Scientist: The surface in question is one face of a helix and a neighbouring loop on a response regulator from Phyllobacteriaceae, of which we may be seeing just one domain.

The target sequence is: MQGTDGKEHSPRRTEFASAVMGQGLDSALVQIVSSAHINALVVSKIVERCGLKAFATGIDEAMSHYHQRLPGTVILDGGATNRDCDGILDTLLTSAGSRRGRPGILFVANRMLSDDEEAEFGPPDAVVAKPITPESLQPAIRHLVARLAPPAPRA

The starting design, a 63-residue minibinder, is: PSRRERRAARRLARRFIRAARRLMRRASRRNRPKYRKLIRDIREAETPEEVWSEIFKFQLRMQ

Structure prediction before any mutation:
């Protein structure tokens, strides 16, 4: 009947839940990757207004902290060139093929992206152009989290 | 604005002022006045919404 060794995950779970959110990721936790202290603070406060917990890291330590904290969402600040997080984005997108899946990815661009610029990214799940305001960022965060979450129980 | 709103605005402003001062010390001659303006303007803000408005304006000036 049962007796599966160390396999505590539900064998009846649907594949969409695993693929969408990634197993073992914290859906209430958001990592912010930015080299700009003011941008990280702005984004952190907006994330908190969405009812989520936030922590910020710089570029160099981002993946180490990602693996330690396992956030369900990662917000990437591309910086002045939009390219500060290229390596991180590639690494996170590559994780989509793993059994754990990958986080939701929101990219903060320094301006509206052209079609050519979008083609250079593996696409993030959402893009928000600077300037960073609650009006622009909160809806994007909420939409991203809702899209990646399993179906909610009845109210 | 309520006393609670003013208190929230002051807490938010202090965090941004601290960050702005740190960045201003390494900023170019062209950018230092932009940081000084930000600090001045958010000190005058009476609501959190006004603090955010000044942050928004600052982001535009830096682009």

How does it sit on that surface?

Colleague: It has no reliable placement at the start, so its residues have no contacts to describe. All the structures here, and whether each mutation helps or hurts binding, come from computation, with no measurement to confirm them.

Scientist: The first variant puts R15L and F16E in the binder's first helix, and F56V and Q59F in its third. What happens?

Colleague: Together they are predicted to be damaging. The binder's position remains uncertain, and no single mutation can be blamed.

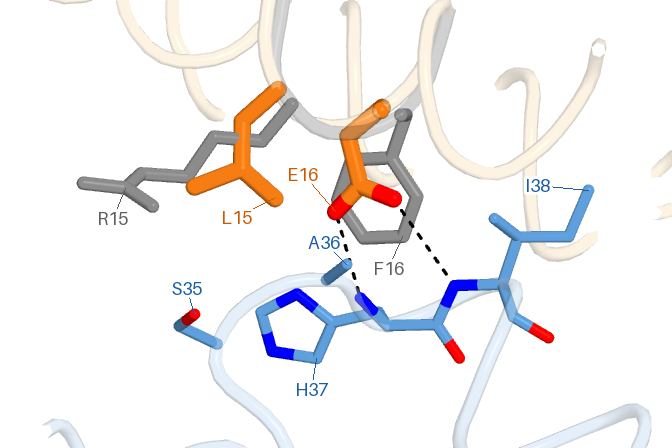
Binder mutations F16E and R15L near target S35, A36, H37 and I38, with old side chains gray, new ones orange and target residues blue. Each close-up shows one of several predicted models, with close polar atoms joined by dashes; the text counts only contacts that most of the models share.

Scientist: What about W52E alone, in the third helix?

Colleague: Trading that large aromatic ring for a negative charge is predicted to be harmful. There are no dependable contacts to explain why, and the start remains the running best.

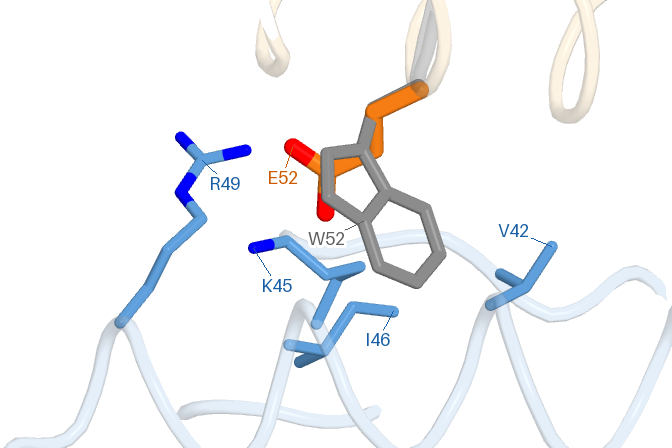
Binder mutation W52E with target V42, K45, I46 and R49.

Scientist: And Q59R, further along that helix?

Colleague: A long, positive side chain in place of the neutral amide is predicted to be damaging. The binder still finds no definite site, so the cause is unclear.

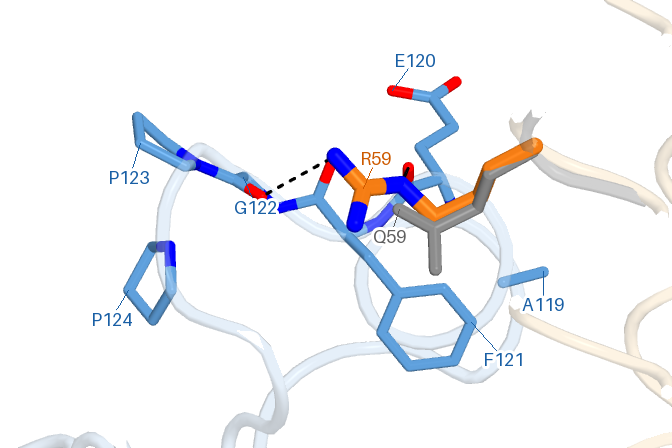
Binder mutation Q59R with the target stretch from A119 to P124.

Scientist: I55L only moves a branch on a hydrophobic side chain in the third helix. Does that register?

Colleague: It is predicted to be harmless, but brings no gain and leaves the placement unresolved. It isn't kept.

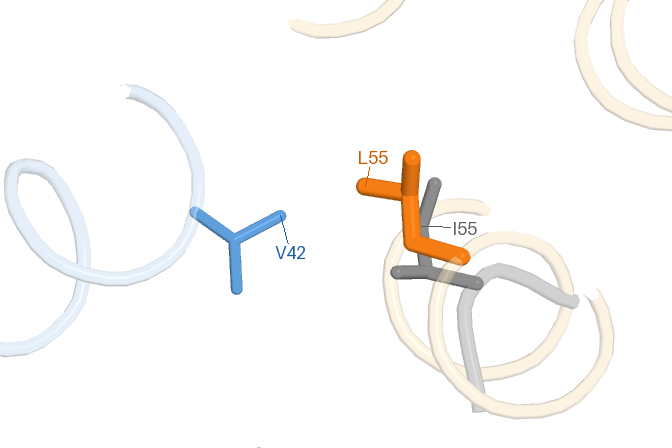
Binder mutation I55L beside target V42.

Scientist: Q59N keeps the amide but shortens its reach. How does it fare?

Colleague: This mutation is predicted to be harmful. Side-chain length may matter here, though there is no trustworthy complex to check that against.

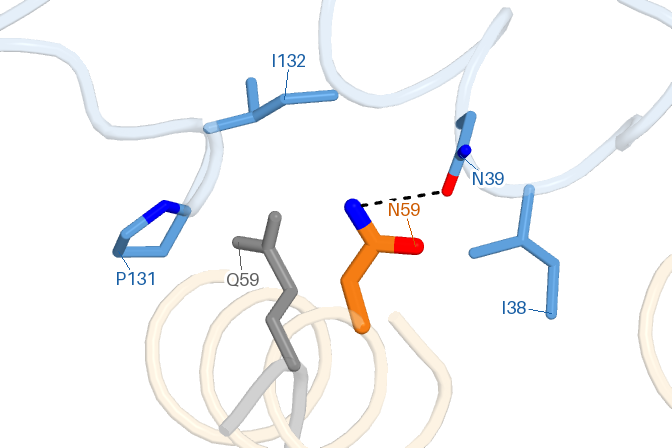
Binder mutation Q59N with target I38, N39, P131 and I132.

Scientist: What if the third helix's tryptophan becomes phenylalanine, W52F?

Colleague: That is predicted to be advantageous, and the variant becomes the running best. The binder now has a defined position, with F52 against target V42, K45, I46, R49 and P134. A smaller ring probably fits among these hydrophobic residues and the carbon stems of lysine and arginine, where tryptophan may be too bulky and glutamate offers too little nonpolar surface.

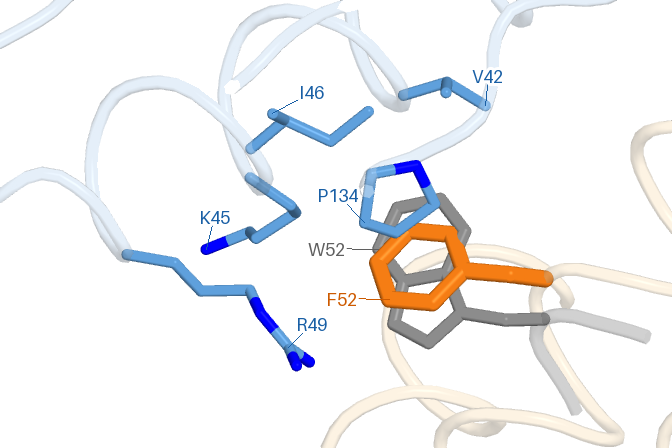
Binder mutation W52F among target V42, K45, I46, R49 and P134.

Scientist: In that arrangement, F16 on the binder's first helix rests on target I38, L41 and V42. What does F16Y do?

Colleague: It is predicted to be severely damaging, and the binder loses its defined position. The likely trouble is tyrosine's hydroxyl, which needs extra room and a hydrogen-bond partner that these hydrophobic side chains cannot supply.

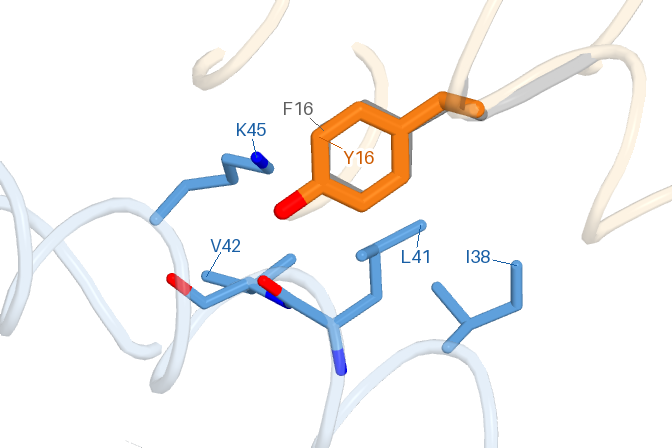
Binder mutation F16Y with target I38, L41, V42 and K45.

Scientist: Next come F16L, A19K, F52Y and F56L together. Besides the F16 and F52 contacts just described, binder A19 grazes target H37, I38 and L41, and binder F56 lies on the target's loop at P131, I132 and T133.

Colleague: The combination is predicted to be harmful, and no clear placement survives. Both contacting helices change at once, so the cause can't be isolated.

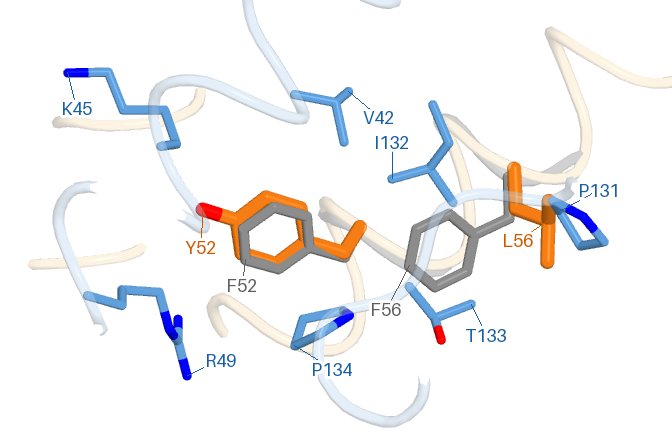
Binder mutations F52Y and F56L with target V42, K45, R49 and P131 to P134.

Scientist: L23, in the first helix, sits against target H37 and I38. What comes of L23Q?

Colleague: It is predicted to be strongly advantageous, and joins W52F in the running best. Q23 touches target A36, H37 and I38 and hydrogen-bonds to the backbone of H37 and I38. Leucine's side chain cannot make such bonds, so they plausibly explain the gain. Elsewhere, binder R15 meets target L41 and binder A19 settles against H37 and I38, while binder F52 lets go of V42, I46 and P134.

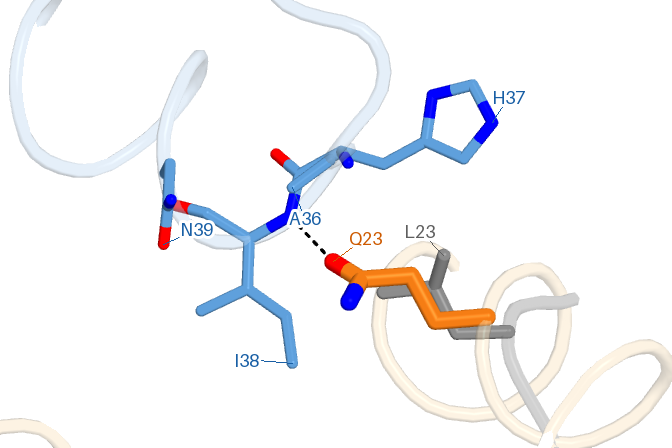
Binder mutation L23Q with target A36, H37, I38 and N39.

Scientist: Binder F56 now leans on target T133. How about F56L by itself?

Colleague: Leucine is predicted to be tolerated, with no real change, so it isn't carried forward. It reaches target P131 and T133, which suggests this loop doesn't require an aromatic partner.

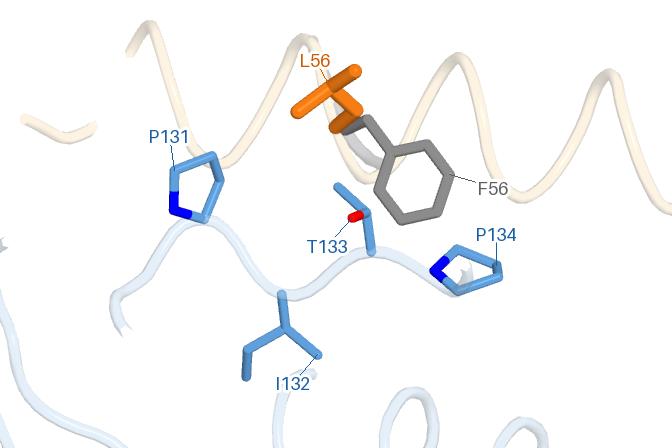
Binder mutation F56L beside target P131, I132, T133 and P134.

Scientist: Now take F16L, A19K, F52Y and Q59Y. Binder F16 covers target I38, L41 and V42, A19 meets H37 and I38, and F52 meets K45 and R49. Binder Q59 touches target P131 and I132, hydrogen-bonding to the latter's backbone.

Colleague: That set is predicted to be very harmful, leaving the binder without a settled site. Losing the glutamine's hydrogen bond or crowding lysine into alanine's space could contribute, but their effects aren't separated.

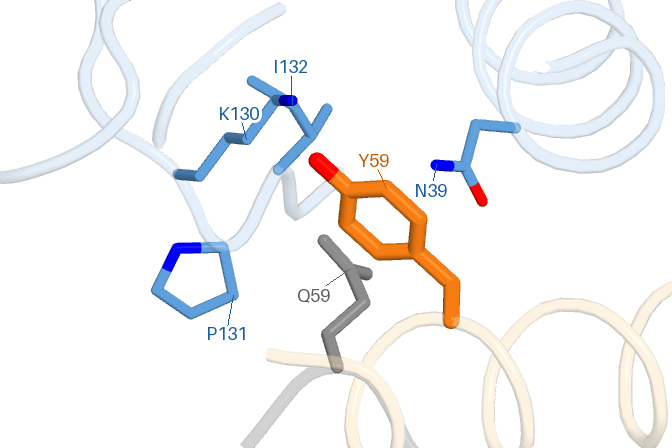
Binder mutation Q59Y with target N39, K130, P131 and I132.

Scientist: What about R15V, F16Y, A19Q and A20M, all in the first helix? R15 touches target L41 and lies near the like charge of K45, A20 touches target I38, and F16 and A19 sit as before.

Colleague: They are predicted to be highly damaging, and the placement becomes uncertain. F16Y might suffice, given its result alone, though enlarging both alanines may also crowd the target's helix.

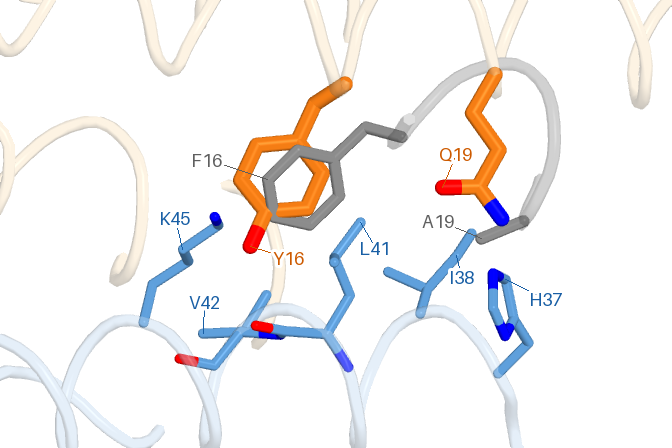
Binder mutations F16Y and A19Q with target H37, I38, L41, V42 and K45.

Scientist: Another variant combines F16Y, A19L, Q59M and Q63V. The first three positions have the contacts we've covered, and Q63, at the binder's tail, brushes target K130 and P131.

Colleague: This is predicted to be severely harmful, with no dependable complex. It carries the suspect tyrosine, and methionine cannot reproduce Q59's hydrogen bond, so there are several possible causes.

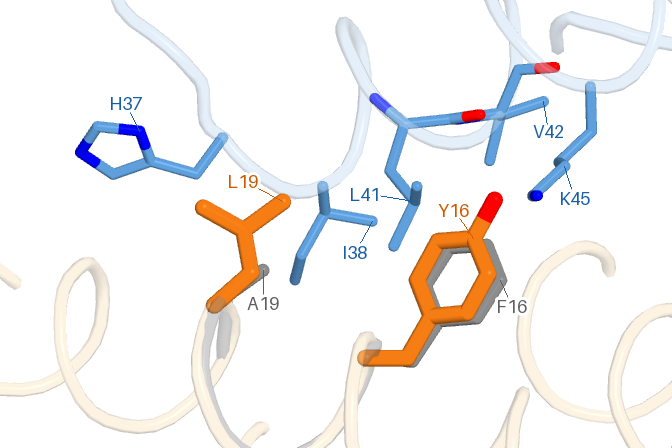
Binder mutations F16Y and A19L with target H37, I38, L41, V42 and K45.

Scientist: And A19I, L38V, F56M and Q63N? The binder's L38, in its second helix, only skims the target's I38. Binder A19 is still on H37 and I38, F56 on T133, and Q63 close to the target's loop.

Colleague: The variant is predicted to be very damaging. I19 keeps alanine's partners and M56 touches target V42 and T133, while V38 and N63 make no lasting contact. Binder L12 gains target L41, and F52 regains V42 and I46. However, binder F16, A20 and R22 lose target V42, I38 and H37, respectively. Perhaps the bulkier I19 displaces the first helix, but these mixed changes don't settle it.

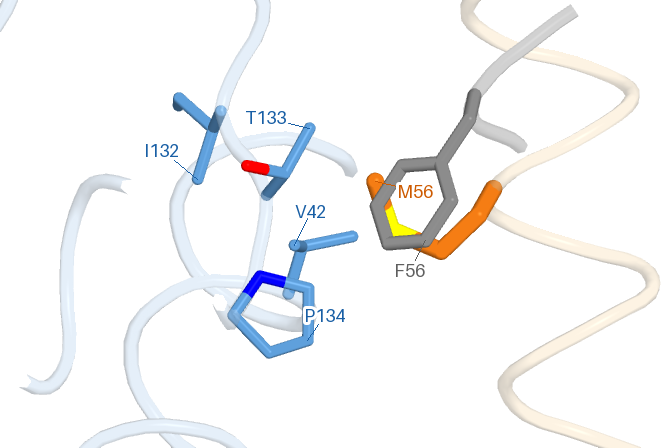
Binder mutation F56M with target V42, I132, T133 and P134.

Scientist: Q23A removes the binder amide that bonds to the backbone of target H37 and I38. What follows?

Colleague: On its own, it is predicted to be highly harmful. A23 has no stable contact with the target, and binder A20 and I55 both lose target I38. Since leucine also fares much worse than glutamine, this position seems to need both reach and hydrogen bonding. Q23 stays.

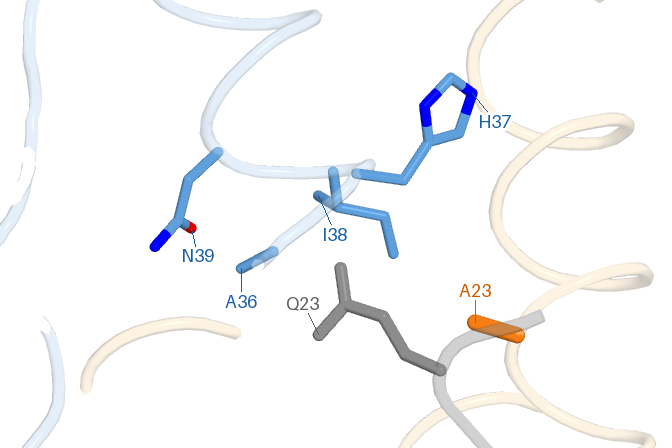
Binder mutation Q23A with target A36, H37, I38 and N39.

Scientist: Consider R15E, I42L, I55L and F56A. Binder R15 lies on target L41 near K45, I55 on I38, and F56 on T133. Binder I42, in the second helix, has no regular partner on the target.

Colleague: The group is predicted to be helpful, and all four mutations enter the running best. E15 touches target L41 and K45, forming a salt bridge with K45. L55 meets target V42, A56 meets P131, and L42 stays out of steady contact. Binder F16 adds target K45 and F52 recovers V42 and I46, while A19 and A20 loosen their hold. Turning charge repulsion into attraction is a plausible reason, but no variant isolates R15E.

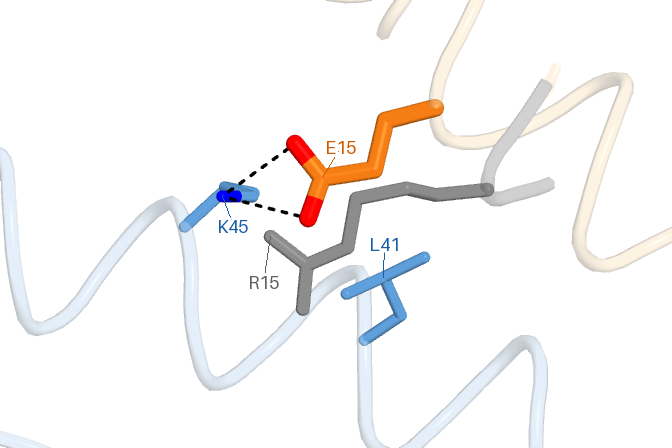
Binder mutation R15E beside target L41 and K45.

Scientist: From there, what do E15Y, A20E, A56E and L60K do? Binder E15 has that salt bridge, A20 lightly touches target I38, and A56 and L60 in the third helix both rest on target P131.

Colleague: They are predicted to be strongly damaging, and the binder's position is no longer clear. The mutations remove the salt bridge's acid and put charges beside nonpolar target residues, either of which could be costly.

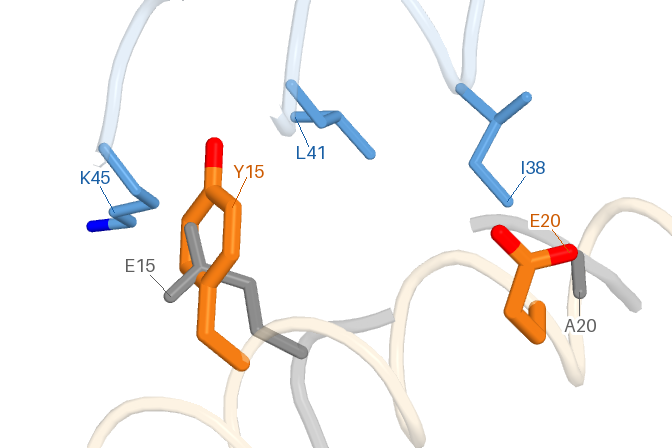
Binder mutations E15Y and A20E with target I38, L41 and K45.

Scientist: R22, in the first helix, makes only glancing contact with target H37. Does R22Y matter?

Colleague: It is predicted to be harmless, leaving the running best unchanged. The tyrosine finds no consistent contact, so the position probably lies at the margin of the interface.

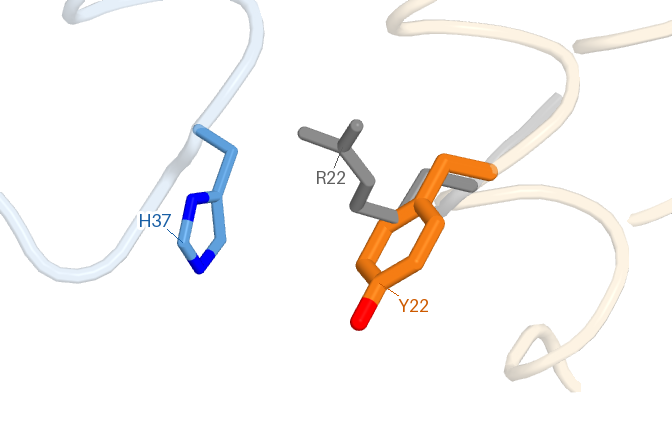
Binder mutation R22Y near target H37.

Scientist: Binder F52 is back among target V42, K45, I46, R49 and P134. What about F52H?

Colleague: Histidine is predicted to be tolerated, with no advantage, so F52 stays. H52 touches only target I46 and P134, and the contacts don't explain why that costs so little. A ring of modest size may be enough.

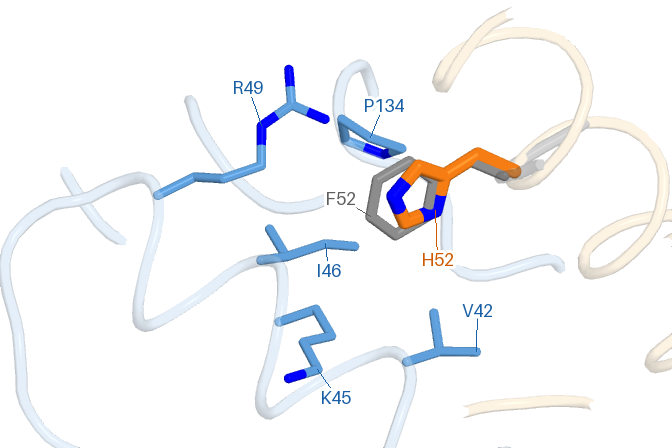
Binder mutation F52H with target V42, K45, I46, R49 and P134.

Scientist: Which design comes out best overall?

Colleague: The one carrying R15E, L23Q, I42L, W52F, I55L and F56A. Together these are predicted to be strongly advantageous over the start, and the interface is modelled with confidence.

Its sequence is: PSRRERRAARRLAREFIRAARRQMRRASRRNRPKYRKLIRDLREAETPEEVFSELAKFQLRMQ

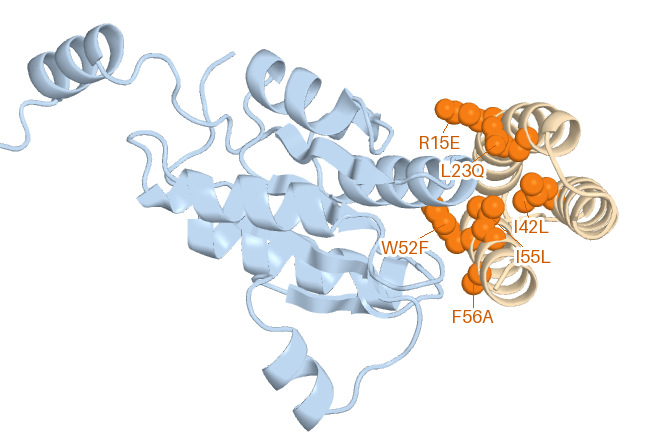
The whole final complex, with the target pale blue, the binder pale orange and side chains that differ from the start as orange spheres.

Scientist: So what does this target want from a binder?

Colleague: The predictions favor hydrophobic cover for the target's helix. Binder F16 lies over I38, L41, V42 and K45, and a modest ring at position 52, phenylalanine or histidine, sits by I46 and P134. Binder L55 and F58 add packing on target V42 and I38, respectively.

Around that core, they favor glutamine at binder positions 23 and 59. Q23 hydrogen-bonds to the target's backbone when introduced, although the final model shows only its packing on H37 and I38. Q59 bonds to the backbone of target I132. Acidic side chains appear to suit the target's positive charges, with binder E15 pairing with K45 and binder E49 with R49. Binder positions 22 and 56 look more permissive.

The predictions argue against tyrosine at binder position 16, tryptophan or glutamate at 52, leucine or alanine at 23, and replacing Q59. Larger side chains at 19 and 20, and charges facing target P131, also look risky, though that evidence comes only from variants with several mutations.